# Reshaping a Nanobody Surface Against the Ribonuclease VapC

The target is the ribonuclease VapC from Bifidobacteriaceae, the toxin half of a toxin-antitoxin pair. The site poses a mixed chemical problem: greasy helix faces offer little to hydrogen-bond, yet arginines and exposed backbone sit close by. A binder must fill the first and satisfy the second. The binder here is a nanobody, changed a little at a time. Structures and effects on binding alike are a prediction model's reasonable guesses, not laboratory measurements.

Target sequence: MIVLDTNVVSEIISRPKPNEAVRDWIISQPLTDMYLTSITVAELLFGVALLDESRKKQRIKQAVSACIETFRNRTIPFDSRAAPHYAVIVAARQRMGNRIGPQDAMIAAIARSRGMAVATRNVRDFEGTGVELINPWERPRSG

Starting nanobody: EVQLVESGGGLVQAGGSLRLSCVASGITEISFFMAWYRQPPGNERDWVATIWNDETVYADSVKGRFTVSRDNAKNTLYLQMNSLEPEDTATYYCWDIISKIWGQGTLVTVSS

In silico complex, binder last:
Amino acid sequence: MIVLDTNVVSEIISRPKPNEAVRDWIISQPLTDMYLTSITVAELLFGVALLDESRKKQRIKQAVSACIETFRNRTIPFDSRAAPHYAVIVAARQRMGNRIGPQDAMIAAIARSRGMAVATRNVRDFEGTGVELINPWERPRSG
Amino acid sequence: EVQLVESGGGLVQAGGSLRLSCVASGITEISFFMAWYRQPPGNERDWVATIWNDETVYADSVKGRFTVSRDNAKNTLYLQMNSLEPEDTATYYCWDIISKIWGQGTLVTVSS
Repeated sequence: MIVLDTNVVSEIISRPKPNEAVRDWIISQPLTDMYLTSITVAELLFGVALLDESRKKQRIKQAVSACIETFRNRTIPFDSRAAPHYAVIVAARQRMGNRIGPQDAMIAAIARSRGMAVATRNVRDFEGTGVELINPWERPRSG
Repeated sequence: EVQLVESGGGLVQAGGSLRLSCVASGITEISFFMAWYRQPPGNERDWVATIWNDETVYADSVKGRFTVSRDNAKNTLYLQMNSLEPEDTATYYCWDIISKIWGQGTLVTVSS
């Protein structure tokens, strides 16, 4: 069970040519194993809202909408189950002198409360959260 | 480049069935992430269904009546529509979410 961070989702649906490693990774995952958070949904919609009016904006808005509908039964809200994990995560990162952004902390808290991994490009953003991290951009290349 | 062409629309009586096809042409296969949308007359375009690899997700209004399938050998996405109702009257579009290419649409009219 894997929570998709915003950068993984946007790589797939917002980029003209998604990174091949990320595309291959996401294709290899059963859809039923993948989840969004309400935080990721909010960040995707915010990213659309920042775009200037254009045909490009409309296409990306439509792709985001399709993604939200596709995951409508697998989008996890930040709620009272995640709240204790948020407090622990934020406190631990602050004590390390390495503050975590509120959005990333909420995503990590959601994933941790459900025993899920997080797929993200920015594994450093999630260090010390107690969540298993997957970086789809980094594939084994020793082949 | 990928071009999408829908076909199979027409006039059908309530309770009837239609099968829509969406044929991709170009140098690539249809993507793993495709959708059907519909636009009722005078209304906004609504999501109908998604196919992600071989898994499908449906809008509540069509669940149990519509089935999406694909034939990768033919670069074709299908929408089987059963138990059609007048509310299903719309122009139906297929959409490749990855390449962001829409088809031109095919009209389905369901008479009472």

Residues are numbered sequentially along each chain, not by an antibody scheme. In the starting model, binder F32 and F33 (CDR1), W52 (CDR2) and W95, I97 and I98 (CDR3) cover the greasy surface. Binder T50, N53, E55 and K100 add hydrogen bonds, and D60 forms a salt bridge with target R72. This design is the first current lead.

## Step 1: E55L, V57A and K100S

Two changes fell in CDR2 and one in CDR3. The side chain of E55 hydrogen-bonded to the backbone of target L31, V57 only grazed the target, and K100 hydrogen-bonded to the backbone of I13 while lying against R59.

The trio was predicted to bind more weakly, so the lead stayed as it was. L55 moved onto target T70, F71 and R74, A57 touched T70, and S100 made no lasting contact. Leucine cannot replace the acid's hydrogen bond, and serine is much shorter than lysine. Those losses probably mattered, but the step cannot apportion blame.

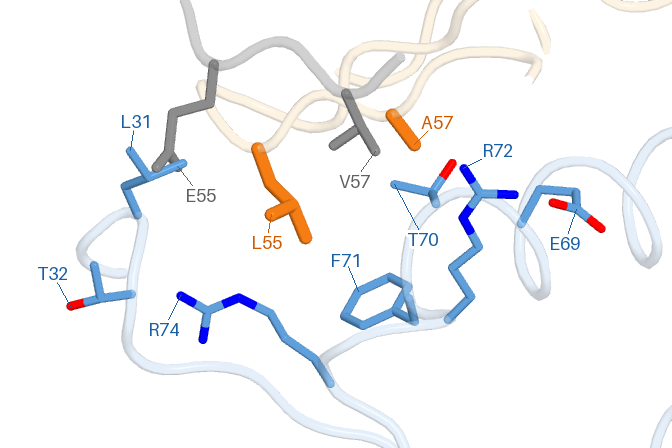
Close-up of E55L and V57A near target L31, T32, E69, T70, F71, R72 and R74, with the old side chains gray, the new ones orange and the target's residues blue. Each close-up shows one of several predicted models, with close polar atoms joined by dashes; the text counts only contacts that most of the models share.

## Step 2: F32L

F32, in CDR1, rested against target I26 and I27. The change kept a greasy side chain but removed the aromatic ring.

It was predicted to be severely damaging, and F32 was retained. L32 still met I27 but lost I26, while F33 and I97 also lost contacts elsewhere. Leucine is smaller and has no flat ring, which suggests that greasiness alone is not enough here.

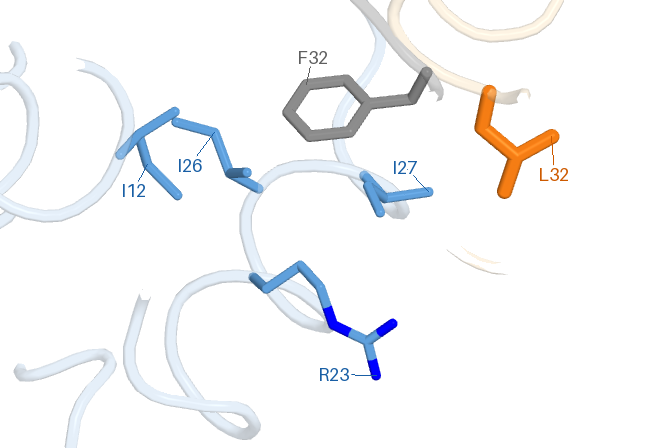
Close-up of F32L near target I12, R23, I26 and I27.

## Step 3: I30M

I30, also in CDR1, had no steady contact with the target. Methionine swaps a branched greasy side chain for a longer, more flexible one.

The change was predicted to be tolerated, with binding about the same, and was not carried forward. M30 made no steady contact either, in keeping with a position at the margin of the interface.

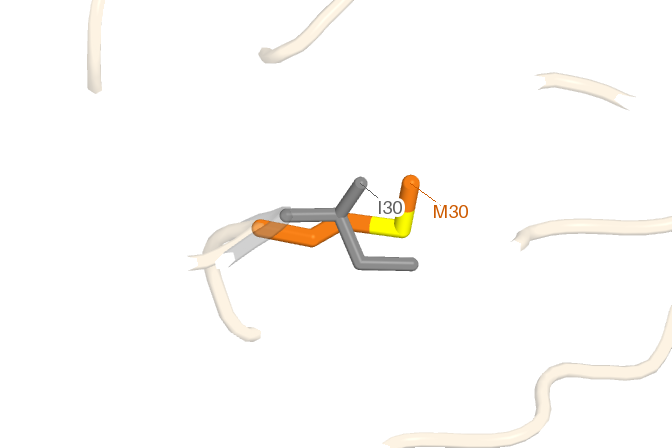
Close-up of I30M, with no target residue close enough to be drawn.

## Step 4: F33N, E55D and I97V

F33, in CDR1, packed against target I13 and T70. E55 held the backbone of L31, and I97, in CDR3, sat on A63 and A66. The new side chains were a polar amide, a shorter acid and a slightly smaller greasy residue.

Together they brought a large predicted loss, and the lead was unchanged. D55 kept its predecessor's contacts, but N33 merely brushed I27 and V97 merely brushed I12. Losing greasy surface at 33 and 97 is a plausible cause, though their shares cannot be separated.

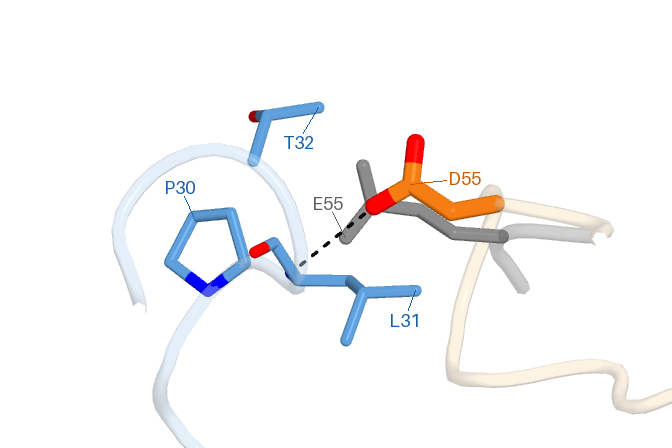
Close-up of E55D, one of this step's changes, near target P30, L31 and T32.

## Step 5: F33S, Y58H and I98F

F33 again covered I13 and T70. Y58, in CDR2, used its own backbone to hydrogen-bond to target R72, and I98, in CDR3, touched I12 and P18.

This combination was predicted to bind more weakly and was set aside. F98 reached I12, R23 and I27, and H58 kept the backbone bond, but S33 had no steady contact. Small, polar serine cannot cover what phenylalanine did; that may explain the loss, although the changes were not tested apart here.

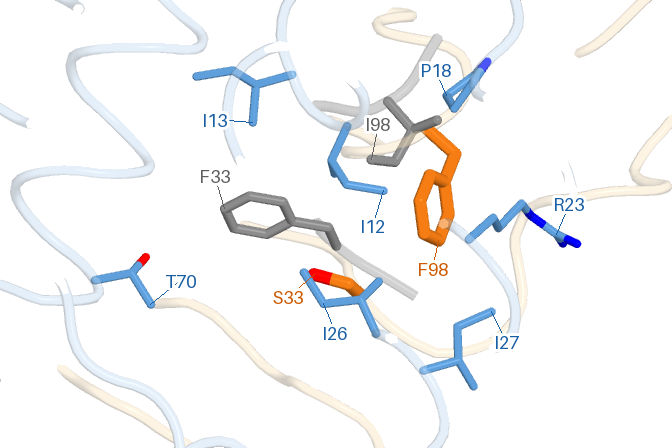
Close-up of F33S and I98F near target I12, I13, P18, R23, I26, I27 and T70.

## Step 6: E55D

This step made the acid swap at 55 alone. E55 used its side chain to hydrogen-bond to the backbone of target L31 and also packed against that residue.

Predicted binding was about the same, so E55 stayed in the lead. D55 kept both interactions, while I97 lost its touch on A63. The shorter side chain carries the same charge, a likely reason for the swap being tolerated.

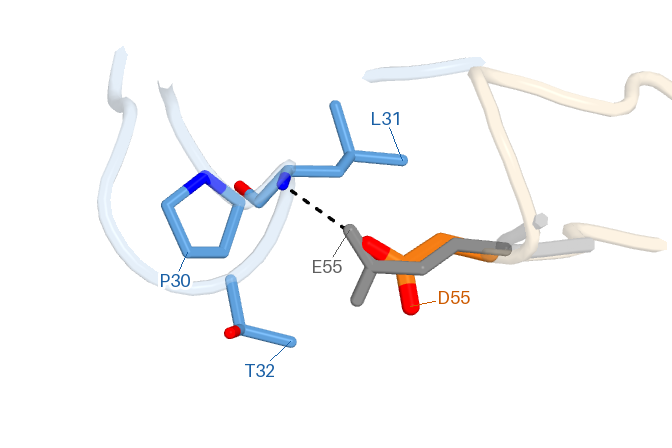
Close-up of E55D near target P30, L31 and T32.

## Step 7: I30M, W52M and E55D

Two changes already seen were joined by one at W52, a CDR2 residue whose broad ring system lay over target I26, L31, M34 and F71. Methionine is slimmer and more flexible but still greasy.

The set was predicted to bind more tightly, and all three changes entered the current lead. M52 kept I26, L31 and M34 but released F71; F32 gained R23, while N53 lost its bond to the backbone of I27. Since I30M and E55D each did little alone, W52M is the likeliest source of the gain, but a joint effect remains possible.

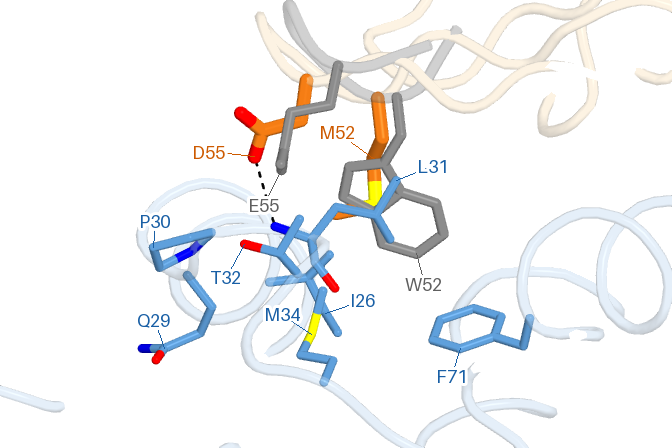
Close-up of W52M and E55D near target I26, Q29, P30, L31, T32, M34 and F71.

## Step 8: Y58T

In the new lead, Y58 only grazed target R72. Threonine removed its aromatic ring and much of its bulk.

The change was predicted to be neutral, and Y58 was kept. T58 had no steady contact, while F33 regained I13. With so little contact to lose, a small effect is unsurprising.

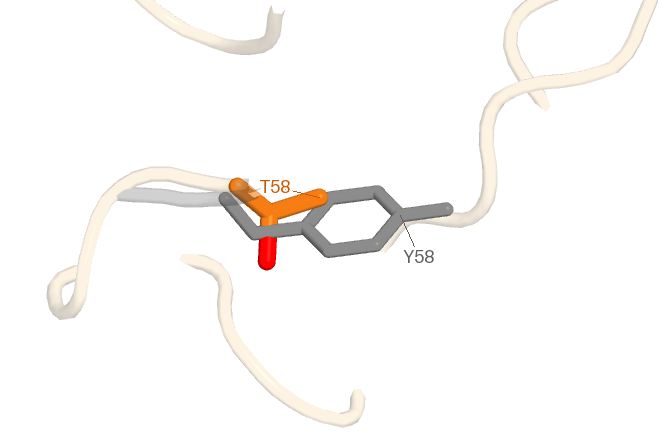
Close-up of Y58T, with no target residue close enough to be drawn.

## Step 9: F32P, D55S and A59S

F32 now covered target R23, I26 and I27. D55 bonded to the backbone of L31, and A59, at the end of CDR2, grazed R72.

The result was a large predicted loss, and none of the changes was kept. The binder shifted on the target. P32 touched only I27, S55 packed on L31 without the hydrogen bond, and S59 had no steady contact. Losing an aromatic ring and an acid together probably hurt, but their effects are tangled.

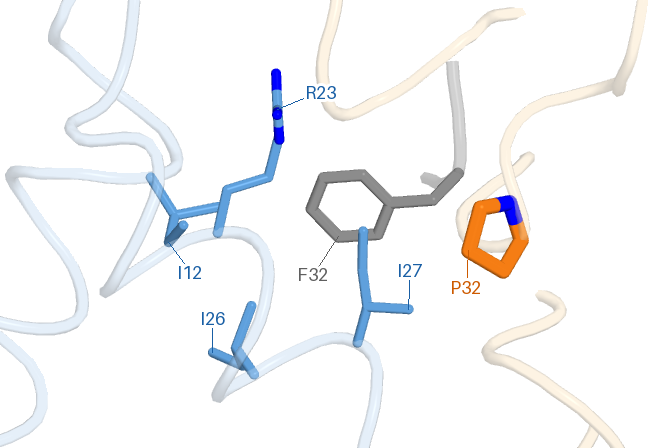
Close-up of F32P near target I12, R23, I26 and I27.

## Step 10: Y58H

Position 58 was changed again, this time to histidine, a smaller and more polar ring. The tyrosine still only brushed target R72.

Histidine was predicted to bind about as well as tyrosine, so the lead did not change. H58 made no steady contact. Like threonine before it, it suggests that this side chain matters little.

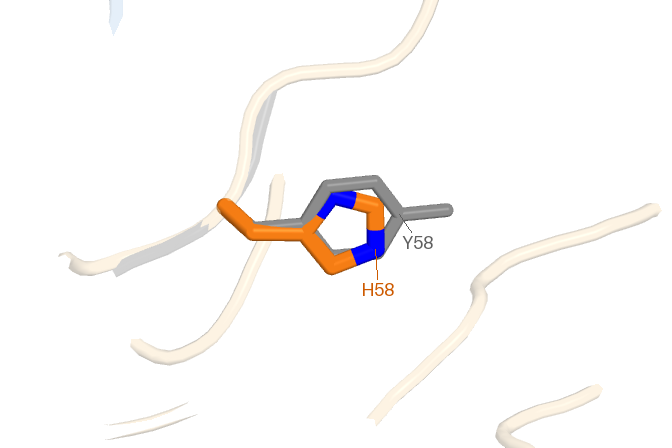
Close-up of Y58H, with no target residue close enough to be drawn.

## Step 11: F32V, M52Q and I97Y

F32 covered target R23, I26 and I27; M52 lay on I26, L31 and M34; and I97 touched A66. The new residues were a small greasy one, a polar amide and a large ring with a hydroxyl.

The trio was predicted to be severely damaging and was dropped. The binder shifted again. Q52 bonded to the backbones of I26 and Q29, and Y97 bonded to T70, yet V32 held only I27 and K100 lost its bond to the backbone of I13. New hydrogen bonds evidently did not make up for the whole disturbance; the smaller, ringless V32 may have contributed.

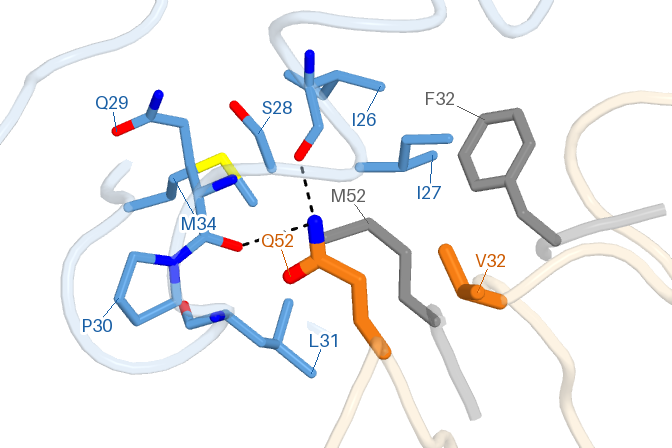
Close-up of F32V and M52Q near target I26, I27, S28, Q29, P30, L31 and M34.

## Step 12: K100F

K100, in CDR3, hydrogen-bonded through its side chain to the backbone of target I13 and packed on R59. Phenylalanine offered a greasy ring instead of a charged amine.

The swap was predicted to bind more weakly, and lysine remained. F100 still packed on R59, but the hydrogen bond vanished and I97 lost A66. A phenylalanine side chain cannot form that bond, which is the likely cost.

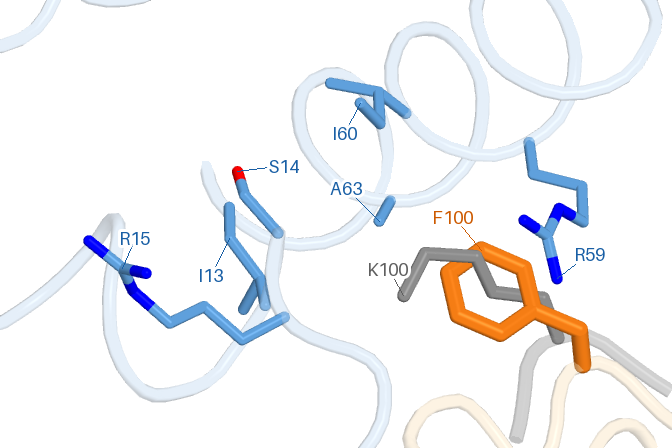
Close-up of K100F near target I13, S14, R15, R59, I60 and A63.

## Step 13: S99L

S99, in CDR3 between I98 and K100, barely met target R59. Leucine is larger and greasy.

The change was predicted to be advantageous and joined the current lead. L99 itself had no steady contact. Around it, F33 regained I13, I97 regained A63 and K100 reached S14, though W95 let go of A66. An indirect effect on the loop is possible, but the contacts do not prove one.

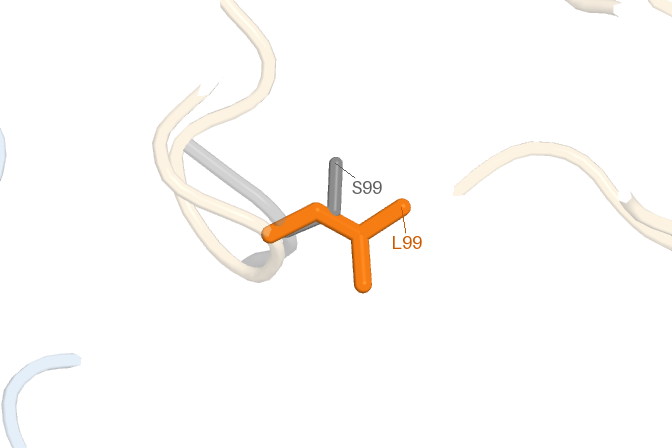
Close-up of S99L, with no target residue close enough to be drawn.

## Step 14: D54R

D54, in CDR2, had no steady contact with the target. Arginine reversed its charge and added length.

The computed effect was negligible, and D54 was retained. R54 found no steady partner either, so even a reversed charge appears to matter little here.

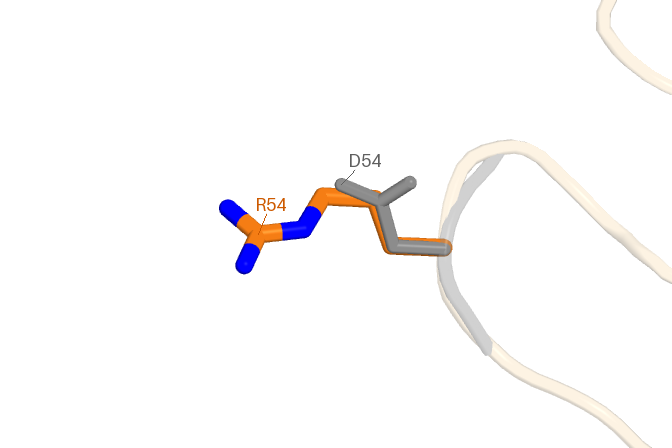
Close-up of D54R, with no target residue close enough to be drawn.

## Step 15: T50E

T50, in CDR2, both hydrogen-bonded to target T70 and packed on it. Glutamate is longer and negatively charged.

A large predicted loss followed, and T50 stayed. The model gave no trustworthy arrangement for this variant, so its contacts cannot be read. Extra bulk and a negative charge near target E69 may both be unwelcome.

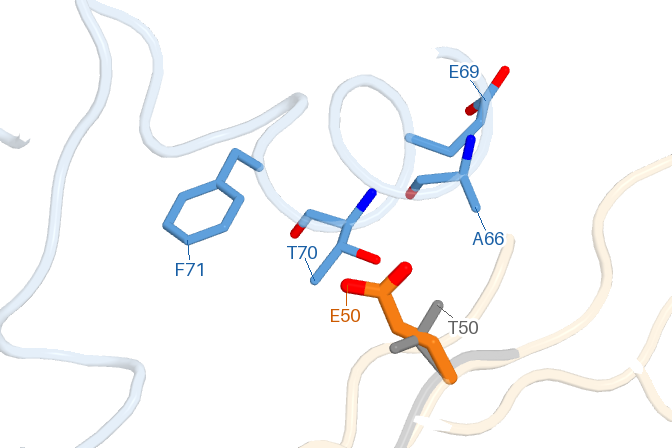
Close-up of T50E, laid onto the earlier design's pose, near target A66, E69, T70 and F71.

## Step 16: I97T

I97, in CDR3, packed on target A63 and A66. Threonine is also branched, but a little smaller and more polar.

The change brought a predicted gain and was carried forward. T97 touched I13 and A63 instead, and F33 added C67. One contact was exchanged for another, so the contacts do not clearly explain the improvement.

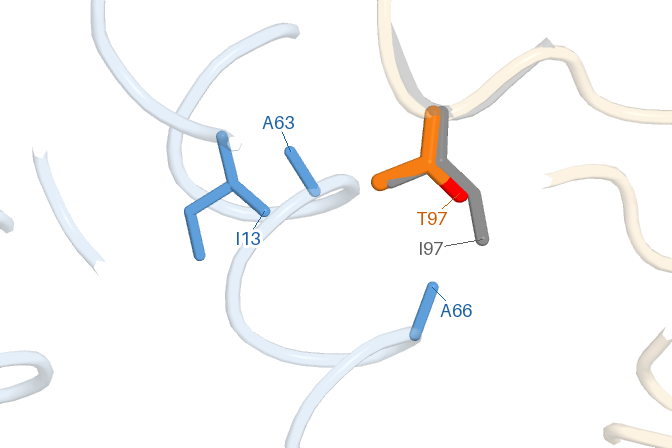
Close-up of I97T near target I13, A63 and A66.

## The final design

The last lead is the overall best, predicted to bind far more tightly than the starting nanobody. It carries I30M, W52M, E55D, I97T and S99L.

Final nanobody: EVQLVESGGGLVQAGGSLRLSCVASGITEMSFFMAWYRQPPGNERDWVATIMNDDTVYADSVKGRFTVSRDNAKNTLYLQMNSLEPEDTATYYCWDTILKIWGQGTLVTVSS

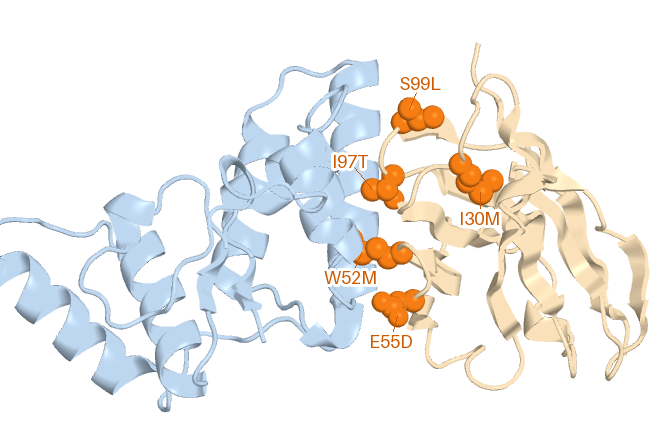
The whole final complex, with the target pale blue, the binder pale orange and the side chains that differ from the start shown as orange spheres.

## What this target wants from a binder

The predictions favor an aromatic residue at binder position 32, against target I26 and I27: leucine alone was severely damaging, and proline and valine appeared only in failing combinations. Phenylalanine at 33 also looks valuable, though its polar replacements were never tested alone.

At 55, they favor an acid that can hold the backbone of L31; aspartate and glutamate served about equally, while leucine and serine came only in weaker sets. At 100, lysine suits the backbone of I13 better than phenylalanine. At 50, small, neutral threonine fits beside T70, and glutamate is best avoided.

Position 52 seems to accept slim, greasy methionine, and 97 favors threonine over isoleucine. Leucine at 99 helps for reasons the contacts leave open. Positions 30, 54 and 58 tolerated the single changes tried, so they promise little by themselves. D60, with its salt bridge to R72, was never varied; keeping it is sensible but untested.